Student: The target is Ferredoxin III from Alphaproteobacteria: MSSFKTRDGTDYTPLYLTDINGATCIGCGRCFKVCPQSVMTLYGVDEAGEVLGIVTEDDDDDFDGELNRKIMKVEHPGACIGCNACARVCPKNCQTHVPAGELAA

The starting antibody Fv is: VH: QVQLVQSGAEVKKPGASVKVSCKAFGYSVTDDFAHWVRQAPGQGLEWVGWINYNDGKTNYAQKFQGRVTMTRDTSISTAYMELSRLRSDDTAVYYCARDRGDTIYLDIWGQGTMVTVSS VL: DIQMTQSPSSVSASVGDRVTIACRASESVDDDLNWYQQRPGKAPQLLIYAADKLQSGVPSRFSGSGSGTDFTLTINSLQPEDFATYYCQQSFYKPWTFGGGTKLEIK

The two are predicted to dock like this:
Amino acid sequence: MSSFKTRDGTDYTPLYLTDINGATCIGCGRCFKVCPQSVMTLYGVDEAGEVLGIVTEDDDDDFDGELNRKIMKVEHPGACIGCNACARVCPKNCQTHVPAGELAA
Amino acid sequence: QVQLVQSGAEVKKPGASVKVSCKAFGYSVTDDFAHWVRQAPGQGLEWVGWINYNDGKTNYAQKFQGRVTMTRDTSISTAYMELSRLRSDDTAVYYCARDRGDTIYLDIWGQGTMVTVSS
Amino acid sequence: DIQMTQSPSSVSASVGDRVTIACRASESVDDDLNWYQQRPGKAPQLLIYAADKLQSGVPSRFSGSGSGTDFTLTINSLQPEDFATYYCQQSFYKPWTFGGGTKLEIK
Repeated sequence: MSSFKTRDGTDYTPLYLTDINGATCIGCGRCFKVCPQSVMTLYGVDEAGEVLGIVTEDDDDDFDGELNRKIMKVEHPGACIGCNACARVCPKNCQTHVPAGELAA
Repeated sequence: QVQLVQSGAEVKKPGASVKVSCKAFGYSVTDDFAHWVRQAPGQGLEWVGWINYNDGKTNYAQKFQGRVTMTRDTSISTAYMELSRLRSDDTAVYYCARDRGDTIYLDIWGQGTMVTVSS
Repeated sequence: DIQMTQSPSSVSASVGDRVTIACRASESVDDDLNWYQQRPGKAPQLLIYAADKLQSGVPSRFSGSGSGTDFTLTINSLQPEDFATYYCQQSFYKPWTFGGGTKLEIK
């Protein structure tokens, strides 16, 4: 059993974010906003799905008219603390989480 | 035009299971979510969960976890909700509702299916 | 789970009146707040999405406002068909949750 515990001593299992399905992501940014550890980065992509660059919430860059849509990507998976906050807010169920005991070395 | 049509009313005994269907007409469901929302007599609306037509992934409200199973058959544009180990407080109208792939609201609702659980 | 509190629980009004219904979320839900109308014996119908955006086909006498935790539905110049129950619903956190409803009755 995992040795992770809440403050009152209840066992819990961290759920680490490992993947975001870019095809179902609507680029809403919710998961980025709630993540305490900067695990994810929002990217603009062209019509072919090729990455154009990083998008910030205040950025109106349309990449010289090539911006087709925005997708969230897992940028720093090792920073994830397994809090599952991103899963609670994802409106399109784009994310894959893996329990701490199931992550391979 | 576009609509969701649900299966007919059900009367069940405690401990039984019920499976409600929701068929979509007039549009493609491939990228949509089907949500299930229930309403006990004289009460408000309670979200049960959703299923993504595309990949079959589900999310259930914790209260129903372990008792509800949502499935879909995209080829016939139909979503299903099965609720097991029925109790009298599961008596409600069960609605299906559409959430389009690029939205986050329930724009089209089925007519509702009354499920009555009595001994 | 996010608690959605509607007030008032019921209101009596006359045709032509202006009515305001409040909805408060226990935590910020940004502007991901929807409003539904439910007539007696019928399924709910979407009125407002994203706090203030009017669904296609909904009369312009309906309007929504607010963000974060405090939201308002306003109905200008009530019509006979507006007497129904109104529900707010947040779609920011799972599970999606509804307010308790506000029943609008003819005075």

Tutor: Every structure and outcome here is a computed prediction, not a measurement.

Student: Numbering runs sequentially along each chain, with H: for heavy, L: for light and no prefix for the target. The first change is H:D102Q, where the aspartate grazes I26 and K92. Is it predicted to strengthen or weaken binding?

Tutor: Neither; predicted binding stays about the same. Glutamine only brushes I26, so little seems at stake. The start remains the parent, our best design so far.

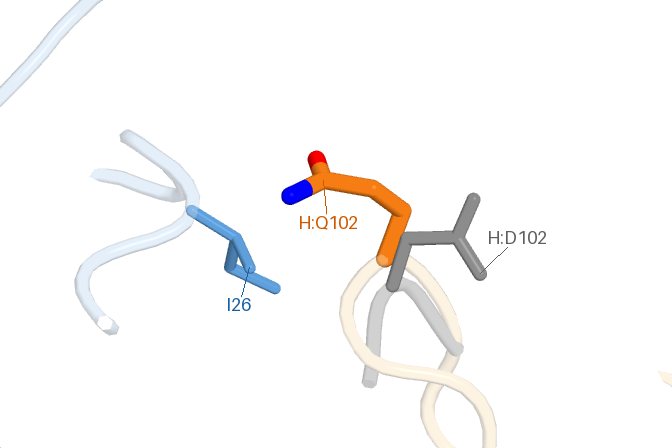
H:D102Q beside I26, with the old side chain gray, the new one orange and target residues blue. These views use one predicted model apiece and draw its polar contacts as dashes; only those that persist from model to model count as bonds in the text.

Student: The next mutant combines H:G101D, L:D32Q, L:F92M and L:Y93W. H:G101 skims I26 and K92, L:D32 salt-bridges R30, L:F92 contacts R30 and V89, and L:Y93 lies against R88 and V89. What is the net effect?

Tutor: No net effect is predicted, so the parent stays. L:M92 and L:W93 preserve the packing, and H:D101 remains peripheral. L:Q32 hydrogen-bonds R30 instead, and L:D30 loses its salt bridge to K33. New packing of H:I104 against I26 may compensate.

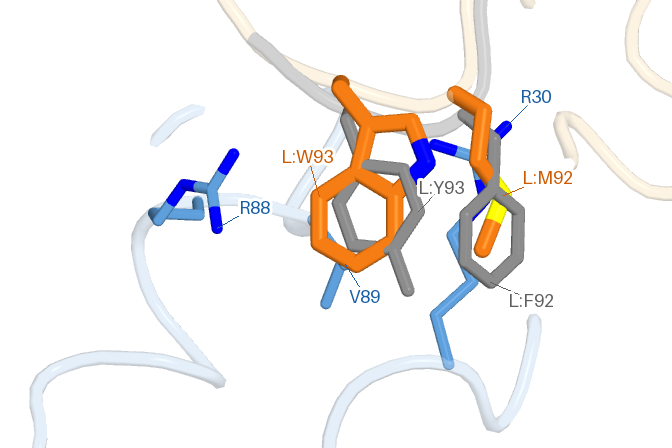
L:F92M and L:Y93W with R30, R88 and V89.

Student: What affinity change is expected from H:F33V, H:T58V and H:I104A? H:F33 rests against K92, H:T58 grazes N93, and H:I104 covers P91.

Tutor: A predicted decrease. The mutant cannot be placed reliably, so contacts offer no explanation, though smaller side chains beside P91 and K92 might leave gaps.

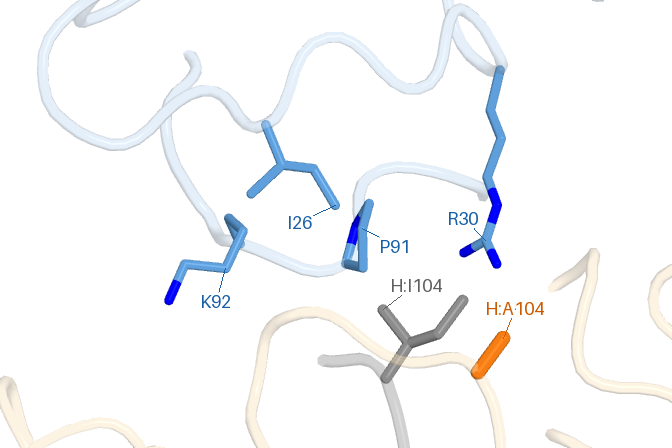
H:I104A with I26, R30, P91 and K92.

Student: Take H:D99P, H:R100Y, H:G101N and L:S91D. H:D99 salt-bridges K92, the H:R100 backbone hydrogen-bonds it, and H:G101 skims it. The L:S91 backbone bonds to R30. Is binding better or worse?

Tutor: Better, by prediction, and this becomes the parent. L:D91 keeps the backbone bond and adds a salt bridge to R30. The three new heavy-chain residues make no stable contact, and L:F92 loses its backbone bond to R30. The added charge pair plausibly drives the gain, but no mutant isolates it.

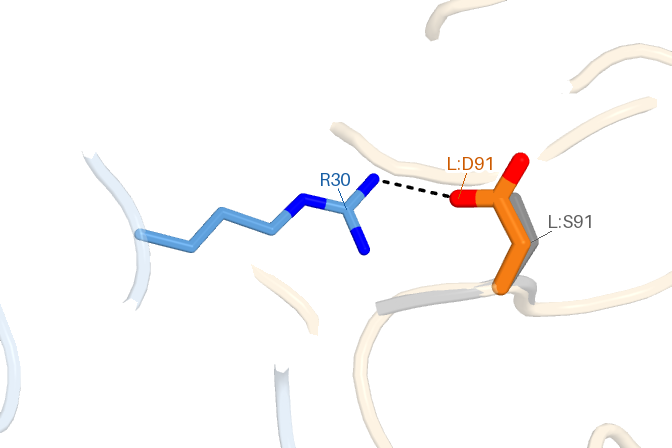
L:S91D beside R30.

Student: L:F92 leans on R30 and V89. Does L:F92R strengthen or weaken binding?

Tutor: Predicted binding holds about level, and the parent stays. The packing disappears and a positive charge sits near R30, so the contacts don't explain this tolerance.

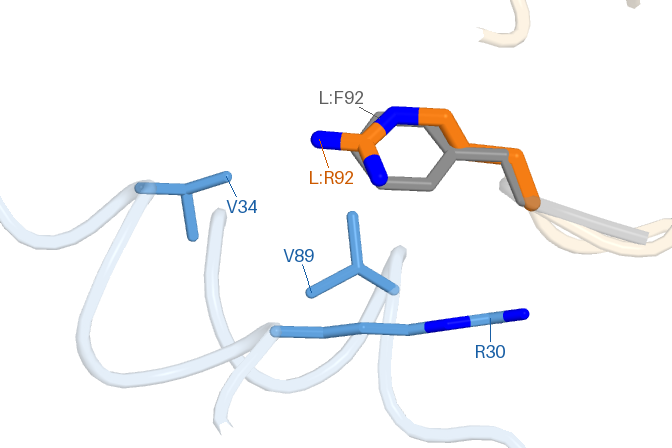
L:F92R with R30, V34 and V89.

Student: What is the net effect of H:P99D, H:N101G and H:I104T? Of the old residues, only H:I104 has a steady contact, with P91.

Tutor: A net gain in predicted binding, making this the parent. The restored H:D99 salt-bridges K92, and the H:G101 backbone hydrogen-bonds it. H:T104 still covers P91 while hydrogen-bonding R30. Elsewhere, H:D102 settles against I26, and L:D30 nears the like-charged E57. Engaging both R30 and K92 more fully probably helps.

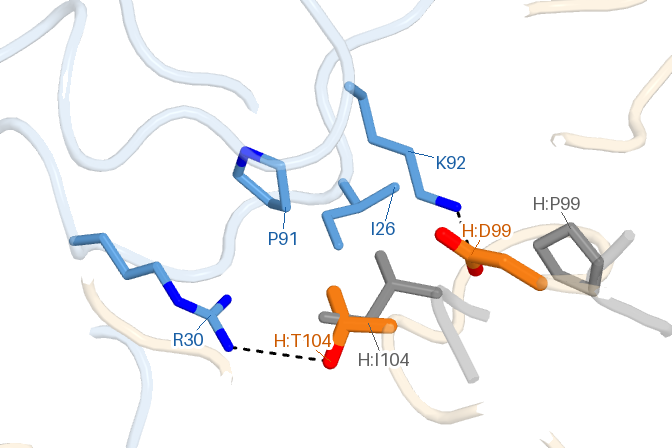
H:I104T and H:P99D with I26, R30, P91 and K92.

Student: Consider H:T103W, L:D30W, L:K94L and L:W96L. The H:T103 backbone bonds to K92, L:D30 salt-bridges K33, L:K94 bonds to the backbones of A87, R88 and C90, and L:W96 grazes P91. How should affinity change?

Tutor: A large decrease is expected. The H:T103 bond and the K33 salt bridge vanish, L:L94 keeps only its backbone bond to R88, and L:L96 has no lasting contact. The lost polar links are a likely cause, since leucine, for example, cannot replace lysine's hydrogen-bonding tip.

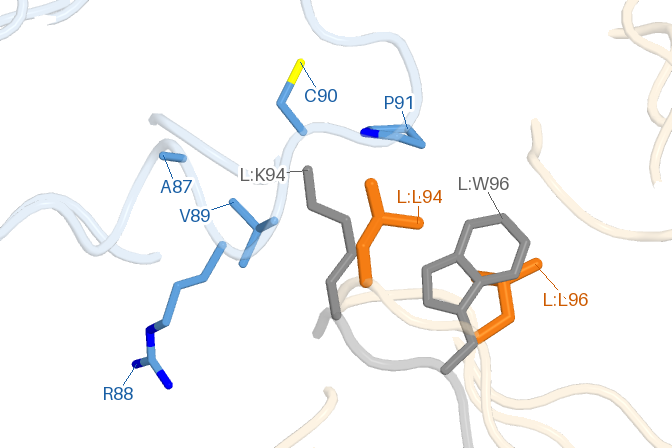
L:K94L and L:W96L with A87, R88, V89, C90 and P91.

Student: H:T104 touches P91 and hydrogen-bonds R30. Does H:T104I alone leave binding better or worse?

Tutor: Worse, as modelled. Isoleucine fits against I26 and P91 but cannot hydrogen-bond R30, suggesting that threonine's hydroxyl is worth more here than extra hydrophobic contact.

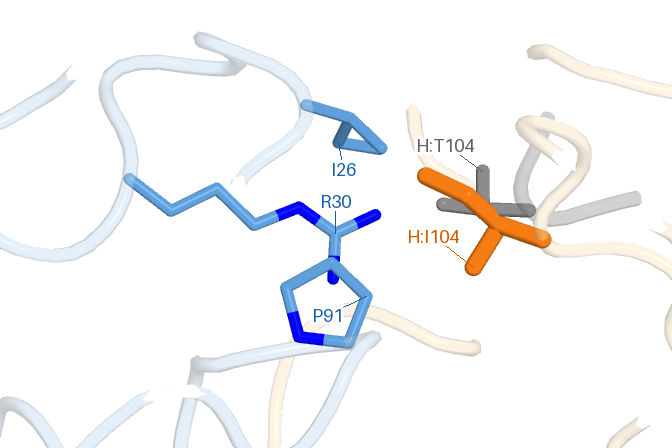
H:T104I with I26, R30 and P91.

Student: Do H:D102G, L:F92V and L:K94R together strengthen or weaken binding? H:D102 meets I26, L:F92 spans R30, V34 and V89, and L:K94 holds the backbone around R88.

Tutor: They are predicted to weaken it greatly, and no dependable pose emerges. Positions H:102 and L:92 tolerate other changes, so arginine may fit poorly at L:94, but that is only an inference.

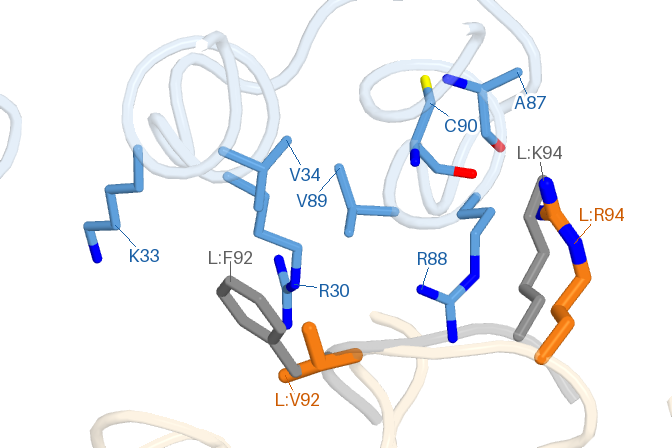
L:K94R and L:F92V, laid onto the parent's pose, with R30, V34, A87, R88, V89 and C90.

Student: What is the net effect of L:D32S, L:F92Y and L:Y93W? L:D32 pairs with R30, while the two rings together cover R30, V34, R88 and V89.

Tutor: A net loss in predicted binding. The new rings cover much the same surface, but L:S32 offers R30 only a hydrogen bond, and H:T104 loses its own bond to R30. A looser hold on that arginine may be responsible.

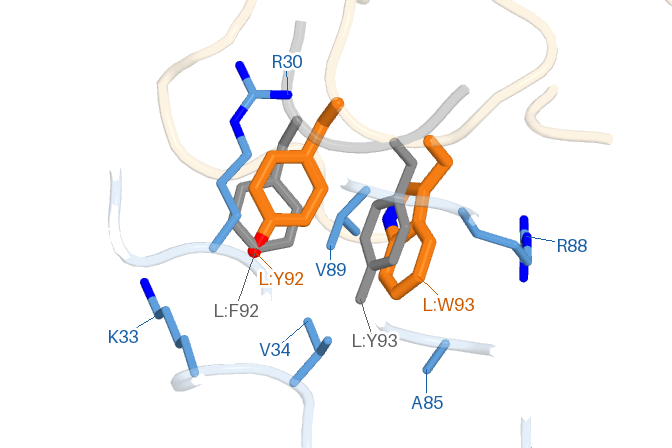
L:F92Y and L:Y93W with R30, V34, R88 and V89.

Student: H:F33 lies against K92. What affinity change is expected for H:F33Y?

Tutor: A predicted increase, and this becomes the parent. Tyrosine keeps that contact. H:W50 now hydrogen-bonds the P91 backbone and presses on K92, and H:N59 packs against N93, although H:G101 loses its bond to K92. The benefit seems indirect, through better seating of neighboring residues.

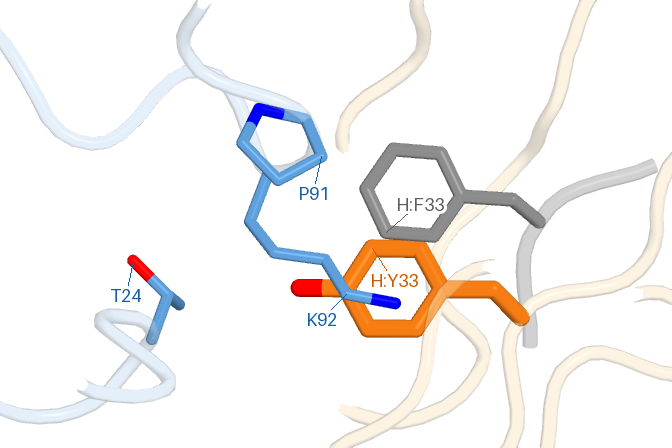
H:F33Y with T24, P91 and K92.

Student: H:N59 both packs against and hydrogen-bonds N93. Is binding better or worse with H:N59W?

Tutor: Far worse, in the prediction. Tryptophan finds no steady contact, H:W50 loses its bond to P91, and L:K94 loses one to N93. The bulky ring probably disrupts a polar network that asparagine fits.

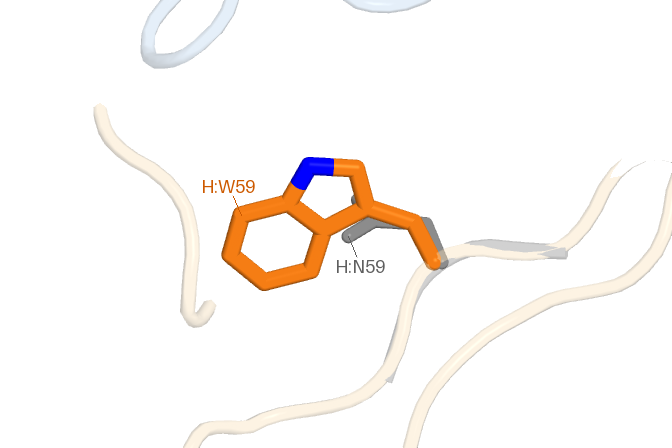
H:N59W, with the parent laid onto the new pose and no target residue near enough to draw.

Student: Do H:N59S, H:D102I and L:Y93E strengthen or weaken binding? H:N59 contacts N93, H:D102 meets I26, and L:Y93 covers R88 and V89.

Tutor: Predicted binding weakens sharply. Serine still bonds to N93 but no longer packs there, and isoleucine only brushes I26. L:E93 keeps the packing and salt-bridges R88, while L:E27 loses its bridge to R88. The mutant may merely trade one charge pair for another while loosening the fit.

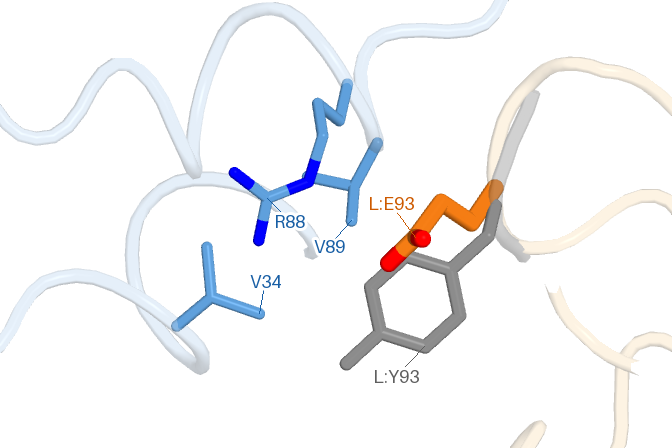
L:Y93E with V34, R88 and V89.

Student: What is the net effect of H:D55G, H:N59V and L:Y93W? H:D55 grazes T24, H:N59 holds N93, and L:Y93 rests on R88 and V89.

Tutor: A large net loss in computed binding. L:W93 extends its packing to V34, but H:G55 and H:V59 make no stable contact, and the H:W50 bond to P91 and L:E27 bridge to R88 disappear. Losing H:N59 is a likely contributor, though it isn't isolated here.

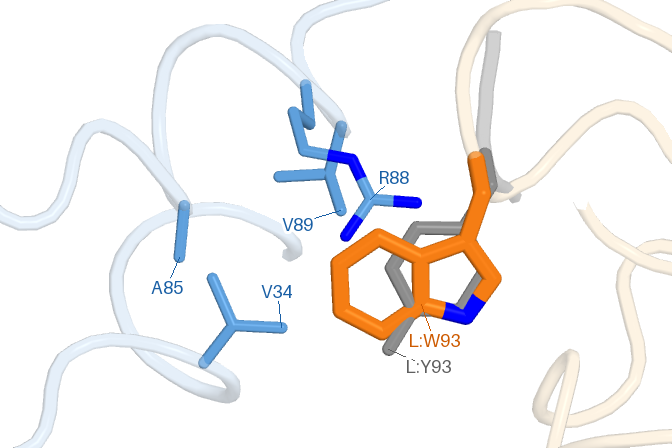
L:Y93W with V34, A85, R88 and V89.

Student: How should affinity change with H:N52Q, H:T104A and L:D30I? H:N52 skims T24, H:T104 contacts R30 and P91, and L:D30 salt-bridges K33.

Tutor: A large decrease is expected. The pose is too uncertain to read contacts from, but alanine lacks the hydroxyl for R30 and isoleucine the charge for K33, which could both matter.

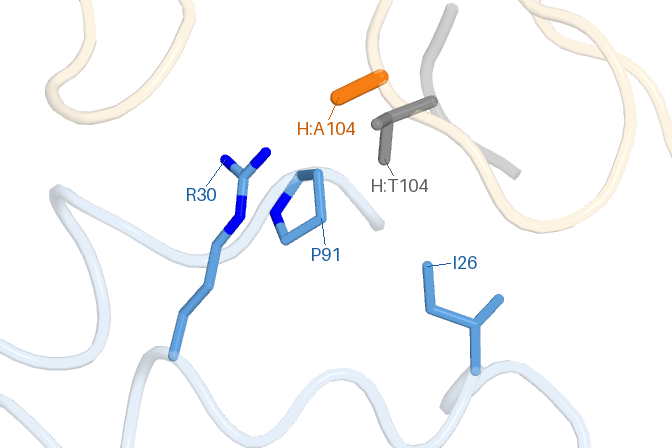
H:T104A with I26, R30 and P91.

Student: Which design is best overall?

Tutor: The H:F33Y mutant, which also carries H:R100Y, H:I104T and L:S91D and is predicted to bind far better than the start, with a confidently modelled interface: VH: QVQLVQSGAEVKKPGASVKVSCKAFGYSVTDDYAHWVRQAPGQGLEWVGWINYNDGKTNYAQKFQGRVTMTRDTSISTAYMELSRLRSDDTAVYYCARDYGDTTYLDIWGQGTMVTVSS VL: DIQMTQSPSSVSASVGDRVTIACRASESVDDDLNWYQQRPGKAPQLLIYAADKLQSGVPSRFSGSGSGTDFTLTINSLQPEDFATYYCQQDFYKPWTFGGGTKLEIK

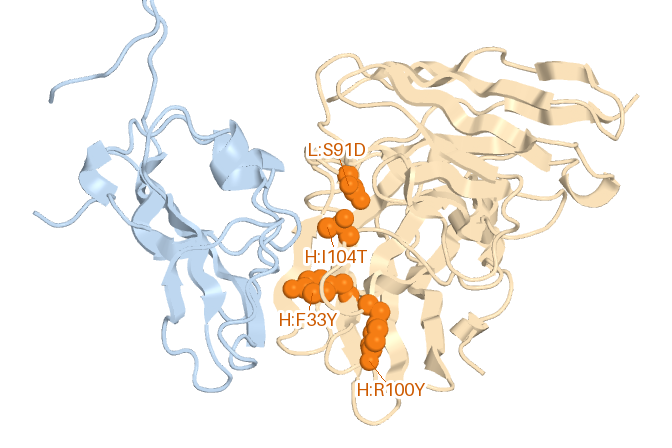
The final complex, with the target pale blue, the binder pale orange and side chains differing from the start as orange spheres.

Student: What does this target want from a binder?

Tutor: The predictions favor acidic partners for its basic surface: L:D32 and L:D91 for R30, H:D99 for K92, L:D30 for K33 and L:E27 for R88. Single changes give the clearest support to threonine at H:104 between R30 and P91, tyrosine at H:33 against K92, and asparagine at H:59 beside N93. The favored design also has L:K94 and H:W50 hydrogen-bonding the target's backbone, and aromatic rings at L:92 and L:93 over V89, although L:92 and H:102 accept some substitutions.

The predictions disfavor a bulky ring at H:59 and losing the hydroxyl at H:104. With less certainty, because those changes come in groups, they also argue against replacing L:K94, shrinking H:33, or putting a hydrophobic residue at L:30.